Mutating an antibody Fv against a DUF7674 domain-containing protein

The starting design was an antibody Fv modelled against a largely helical surface of a DUF7674 domain-containing protein from an Alphaproteobacteria bacterium. All structures and binding effects here came from prediction, not measurement.

Target sequence: MIDREYFISTILSEFPEFLEFWQEHLRYWDGEVRTVGIDVSAFSSFVISEISNMSKEKRQCVFALVEKSLNYGTEDIKAAVATQFLENLLNAESAKKIKAEDFIDFLQPESRKYCEAWDNFTGIKNN

Starting design: VH: QVQLVQSGAELKKPGASVKLSCKASGYTFTNAYDSWVKQATGQGLEWIGEIFPLVGATYYNEKFKGRATLTADKSTSTAYMELRSLRSEDSAVYFCARNRFQEGFYIWGTGTTVTVSS VL: DIQMTQSPSSLSASVGDRVTITCKASDHILHDYAWYQQKPGQAPRLLISGDGSLATGVPSRFSGSGTGKDYTLTISSLQPEDFATYYCQQYFLYPFTFGGGTKVEIK

HC and LC mark the binder's heavy and light chains, numbered sequentially rather than by an antibody scheme. The template is the best design at each point.

In CDR-H3, HC F101 lay against target T10, E14, C61, A64 and L65, while HC R100 formed a salt bridge with target E14. CDR-H1 hydrogen-bonded to target T10 and S13, and CDR-H2 covered target E5, Y6, S9, L12, S13 and L19. LC D32 paired with target K68, and CDR-L3 rested on target Y6, K68 and Y72.

1. The predicted effect of LC L93N on affinity was severely detrimental. The leucine, in CDR-L3, had rested against target Y72, and the mutant could not be placed reliably on the target. A small polar amide was probably a poor substitute for a hydrophobic side chain beside that ring. The starting design remained the template.

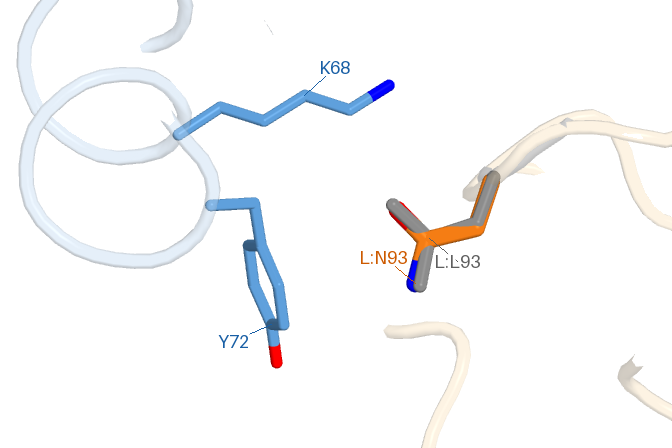
LC L93N overlaid on the template's pose, with the old side chain in gray, the new one in orange, and target K68 and Y72 in blue. Here and below, any dashes link polar atoms that lie close in one sampled model; the text counts only contacts that most of the models share.

2. In this model, HC R100S appeared to leave the Fv far worse at binding. The arginine had lain against target E14 and paired with its charge. Serine cannot form that salt bridge, but without a dependable structure of the mutant, it was unclear whether the lost contact or serine's own effect on the loop was responsible.

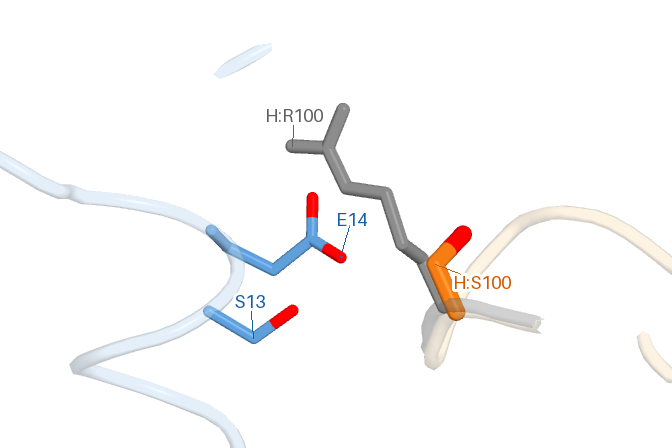
HC R100S overlaid on the template's pose, near target S13 and E14.

3. Engineered into the template, the HC Y33F mutation tightened predicted binding. This CDR-H1 tyrosine had hydrogen-bonded to target T10, including its backbone, whereas phenylalanine settled against target S9. The site may have valued ring packing over a hydroxyl, which must shed water to make its bonds. This mutant became the template.

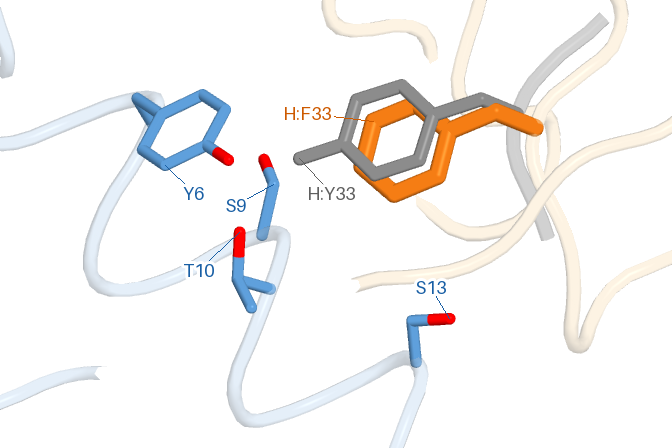
HC Y33F with target Y6, S9, T10 and S13.

4. With HC Q102L introduced, the computed affinity fell. The CDR-H3 glutamine had only grazed target C61 and A64, and leucine pressed against both. HC F33 also gained packing with target T10, as did HC R100 with target E14. The added contacts did not explain the decline, and glutamine stayed.

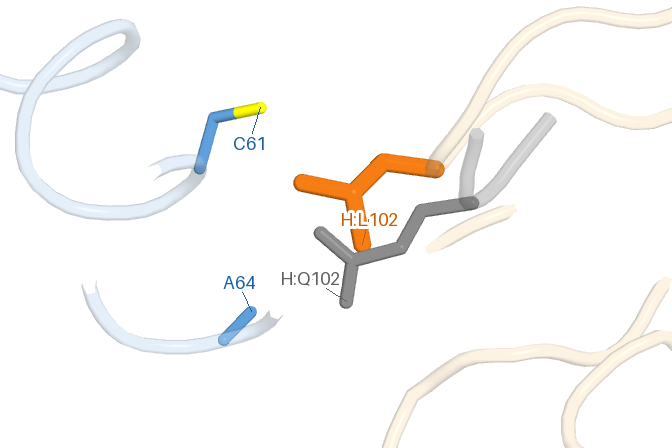
HC Q102L beside target C61 and A64.

5. For LC F92Y, the expected effect on affinity was detrimental. Like phenylalanine, tyrosine at this CDR-L3 position lay against target K68 and Y72, with its backbone hydrogen-bonded to that lysine. The extra hydroxyl may have carried a desolvation cost, but the unchanged contacts offered no clear reason. The mutation was dropped.

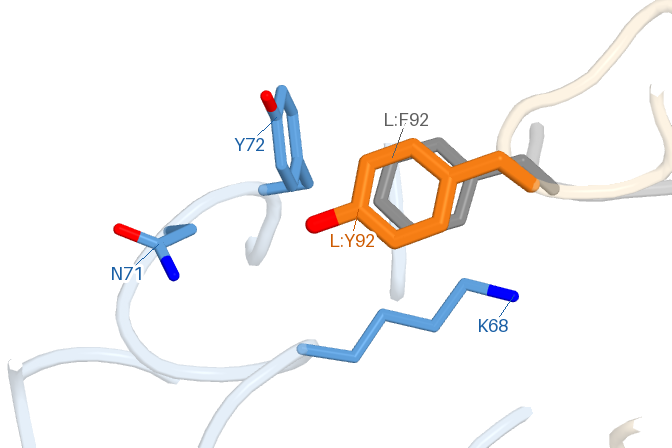
LC F92Y with target K68, N71 and Y72.

6. As modelled, HC R100H/LC F92N left the Fv much worse at binding, and no trustworthy pose emerged. In the template, HC R100 had bonded to target E14 and the backbone of target S13, while LC F92 covered target K68 and Y72. A long cation and an aromatic ring were replaced together, so neither mutation could be blamed alone.

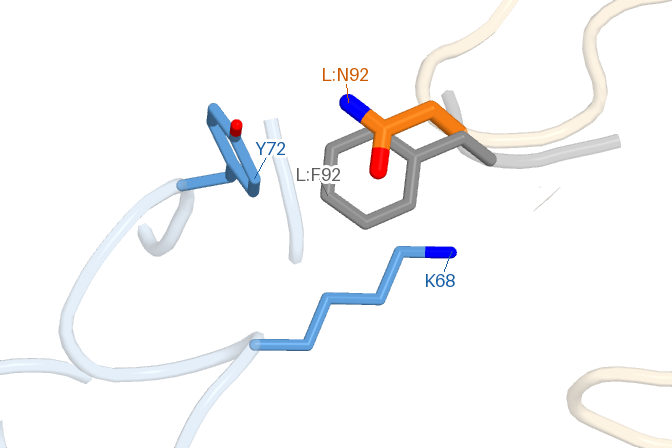
LC F92N beside target K68 and Y72.

7. Built into the template, HC Y59G greatly loosened predicted binding. This CDR-H2 tyrosine had lain across target E5 and Y6, hydrogen-bonding to their backbones and to target S9. The mutant's placement was uncertain. Glycine removes the whole side chain and frees the backbone, and either could have undermined this part of the interface.

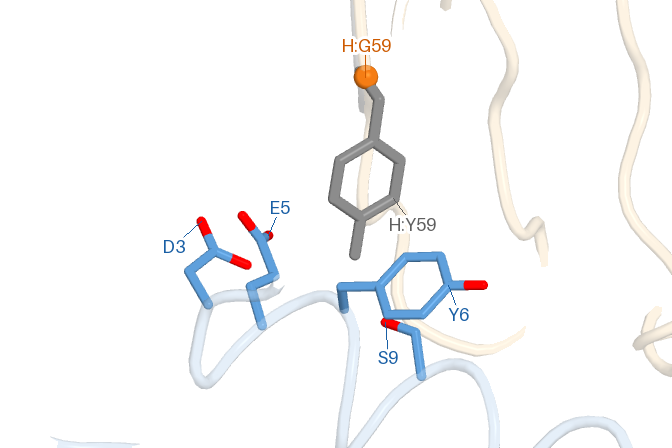
HC Y59G overlaid on the template's pose, near target D3, E5, Y6 and S9.

8. With HC A57V in place, modelled affinity held about steady. Both side chains met target E5 from CDR-H2, and HC Y59 picked up a hydrogen bond to target D3. There seemed to be room for a branched residue but little to gain from it, so the template kept alanine.

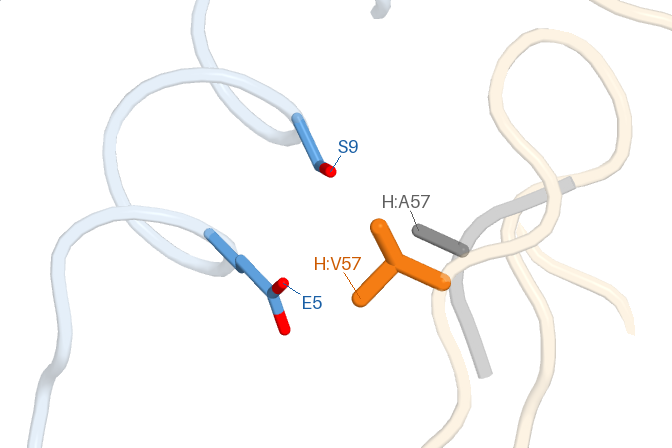
HC A57V near target E5 and S9.

9. For HC F52H, essentially no effect on affinity was expected. The CDR-H2 phenylalanine had covered target S9, L12 and S13. Histidine instead met target Y6 and S9, hydrogen-bonding to the serine. HC F33 shifted from target S9 to T10, and HC V55 reached target S9. The new interactions plausibly offset the lost ones, and the template was unchanged.

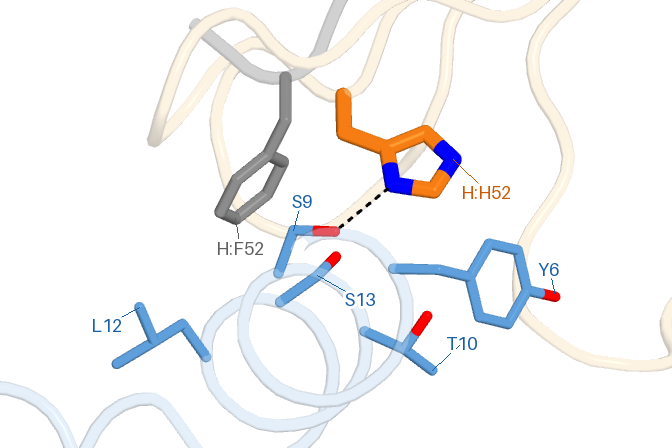
HC F52H with target Y6, S9, T10, L12 and S13.

10. In the model, HC Y59L/R100S appeared to make the Fv a far poorer binder, with no reliable docking position. Leucine lacked the ring and hydroxyl that HC Y59 had presented to target E5, Y6 and S9, and serine lacked the charge that had paired with target E14. HC R100S had already fared badly alone, so the leucine's share was unknown.

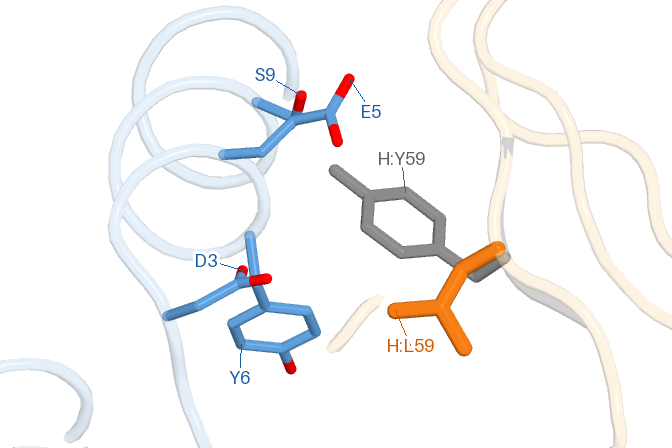
HC Y59L overlaid on the template's pose, near target D3, E5, Y6 and S9.

11. Engineered into the template, HC F52L/T58L roughly preserved predicted binding. HC L52 still met target S9 and S13 but not L12, and HC position 58, also in CDR-H2, lost its faint contact with target E5. Elsewhere, HC N31 reached target P16, HC V55 reached target L12, and HC A57 left target E5. An aromatic ring at HC 52 seemed dispensable in this pairing, though neither mutation was kept.

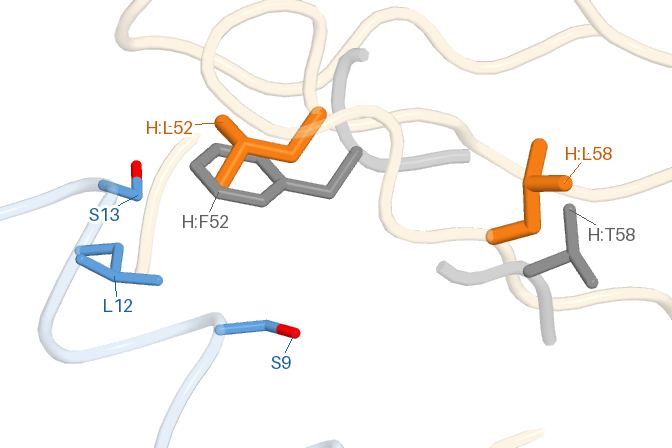
HC F52L/T58L with target S9, L12 and S13.

12. With HC F52K introduced, expected affinity dropped. Lysine hydrogen-bonded to target S9 and lay along S9 and T10, giving up the ring's contacts with target L12 and S13. HC V55 gained packing with target S9 and L12, but HC N31 lost its backbone bond to target S13, HC F33 left target S9, and HC A57 left target E5. A flexible cation probably suited this uncharged patch poorly, and phenylalanine stayed.

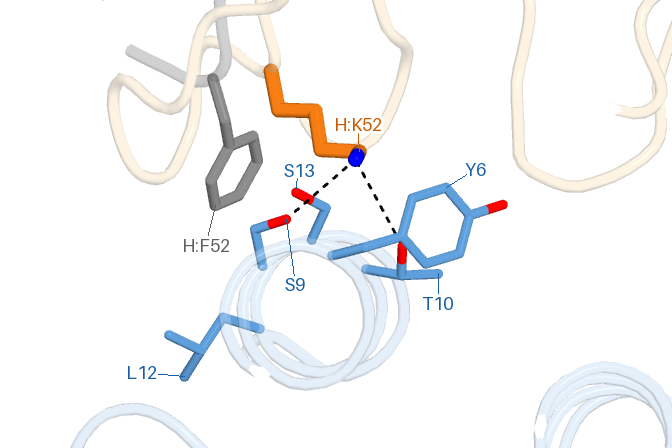
HC F52K with target Y6, S9, T10, L12 and S13.

13. The computed effect of HC F52N/F101I on affinity was strongly detrimental, and the complex could not be modelled with confidence. HC F101 had spanned target T10, E14, C61, A64 and L65, a reach that the smaller, branched isoleucine may have lacked. However, asparagine also replaced the ring over target S9, L12 and S13, so the causes could not be separated.

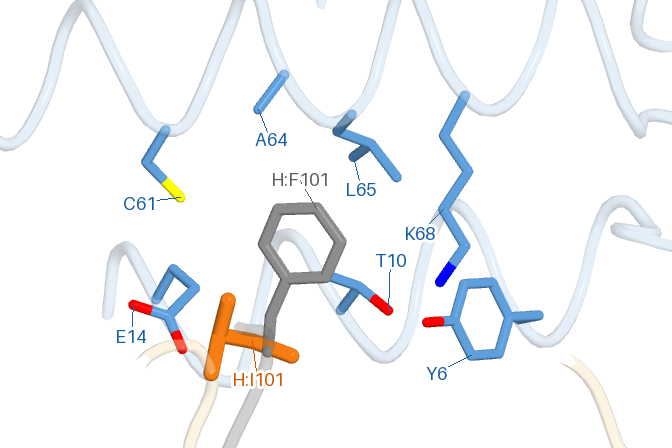
HC F101I overlaid on the template's pose, among target Y6, T10, E14, C61, A64, L65 and K68.

14. In this model, HC F33W/LC Y91S appeared to leave the Fv better at binding. Tryptophan kept the contact with target S9 and extended to target Y6, while HC Y59 gained packing and a hydrogen bond with target D3. LC position 91, in CDR-L3, only skimmed target K68 before and after. The broader ring was a plausible contributor, but neither mutation was tested alone. Both entered the template.

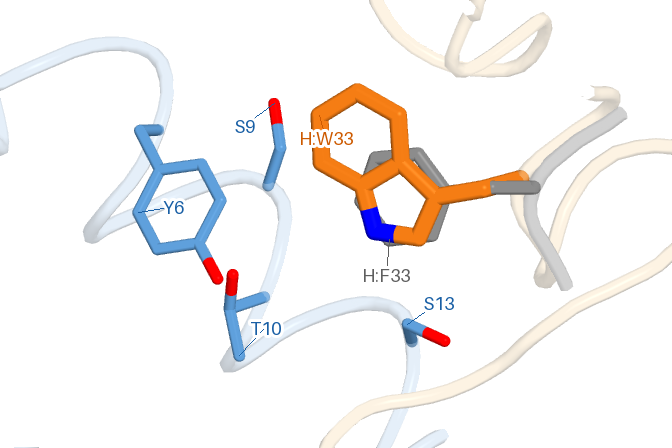
HC F33W with target Y6, S9, T10 and S13.

15. Added to that template, HC R100G tightened predicted binding. Arginine's salt bridge and packing with target E14 disappeared, along with its bond to the target S13 backbone. Glycine hardly reached target E14, and HC A57 lost contact with target E5. These losses did not explain the gain. Glycine may have allowed a CDR-H3 conformation that serine and histidine did not, although those were tried in earlier templates. The mutation was carried forward.

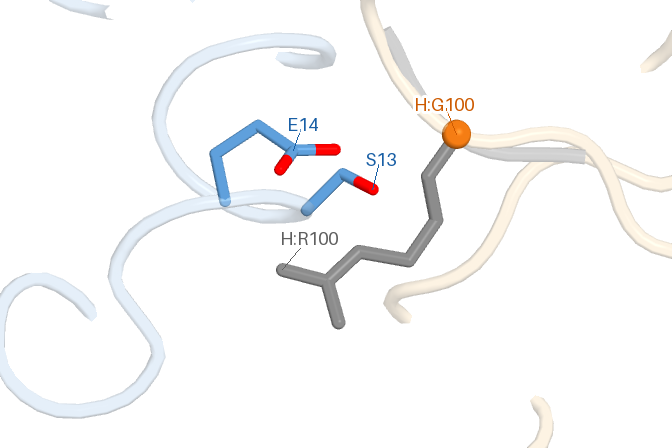
HC R100G beside target S13 and E14.

16. With HC Q102L/LC F92M introduced, modelled affinity stayed about level. Methionine reproduced phenylalanine's packing against target K68 and Y72 and kept the backbone bond to the lysine, suggesting that a flexible nonpolar chain could serve there. HC Q102 had been in marginal contact with target A64, and leucine this time only brushed target C61 and A64. Neither mutation was adopted.

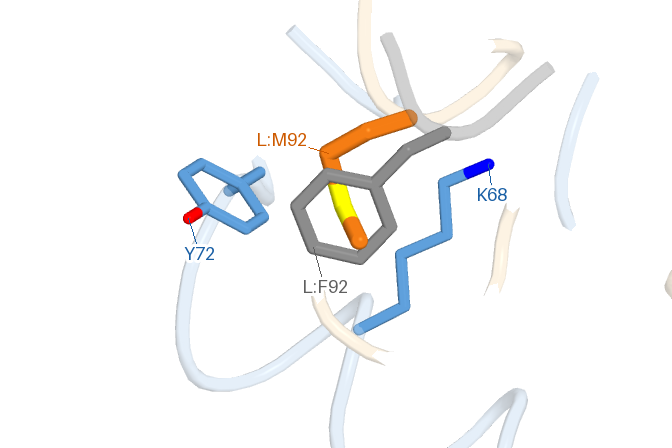
LC F92M beside target K68 and Y72.

17. For LC H31N, no appreciable effect on affinity was predicted. Neither residue made a lasting target contact from this CDR-L1 position, which probably explained the tolerance. HC A57 regained its contact with target E5, but the template stayed as it was.

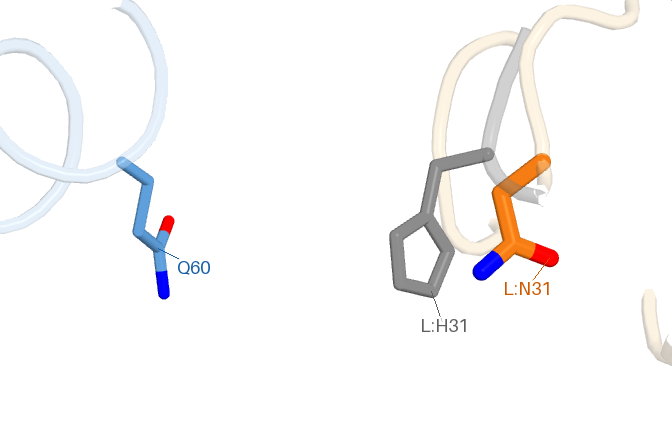
LC H31N with target Q60.

The best design overall was mutant 15, carrying HC Y33W/HC R100G/LC Y91S relative to the start. It was predicted to bind far better than the starting Fv, and its interface was modelled with confidence.

Final design: VH: QVQLVQSGAELKKPGASVKLSCKASGYTFTNAWDSWVKQATGQGLEWIGEIFPLVGATYYNEKFKGRATLTADKSTSTAYMELRSLRSEDSAVYFCARNGFQEGFYIWGTGTTVTVSS VL: DIQMTQSPSSLSASVGDRVTITCKASDHILHDYAWYQQKPGQAPRLLISGDGSLATGVPSRFSGSGTGKDYTLTISSLQPEDFATYYCQQSFLYPFTFGGGTKVEIK

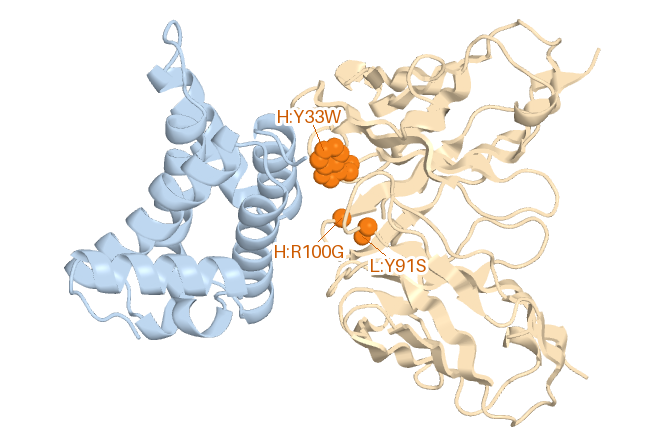
The whole final complex, with the target in pale blue, the binder in pale orange, and side chains that differ from the start as orange spheres.

Taken together, the predictions favored aromatic and nonpolar side chains laid across the target's helices. HC W33 covered target Y6 and S9, and HC Y59 supplied both packing and hydrogen bonds around target D3 and Y6. HC F101 bridged target T10 and E14 to C61, A64 and L65, although it was never mutated alone. HC 52, over target S9, L12 and S13, accepted phenylalanine, histidine or, in a double mutant, leucine. At HC 100, the final background favored glycine over arginine despite the lost salt bridge.

Around target K68 and Y72, the predictions favored nonpolar residues, with phenylalanine or possibly methionine at LC 92 and leucine at LC 93. The LC D32 salt bridge to target K68 and the LC Y94 contact with target Y6 persisted but went untested, as did a potentially repulsive approach of HC E103 to target E14.

The models argued against asparagine at LC 93, tyrosine at LC 92, lysine at HC 52, glycine at HC 59 and serine at HC 100. They also gave no reason to put leucine at HC 102, where extra packing came with weaker predicted binding.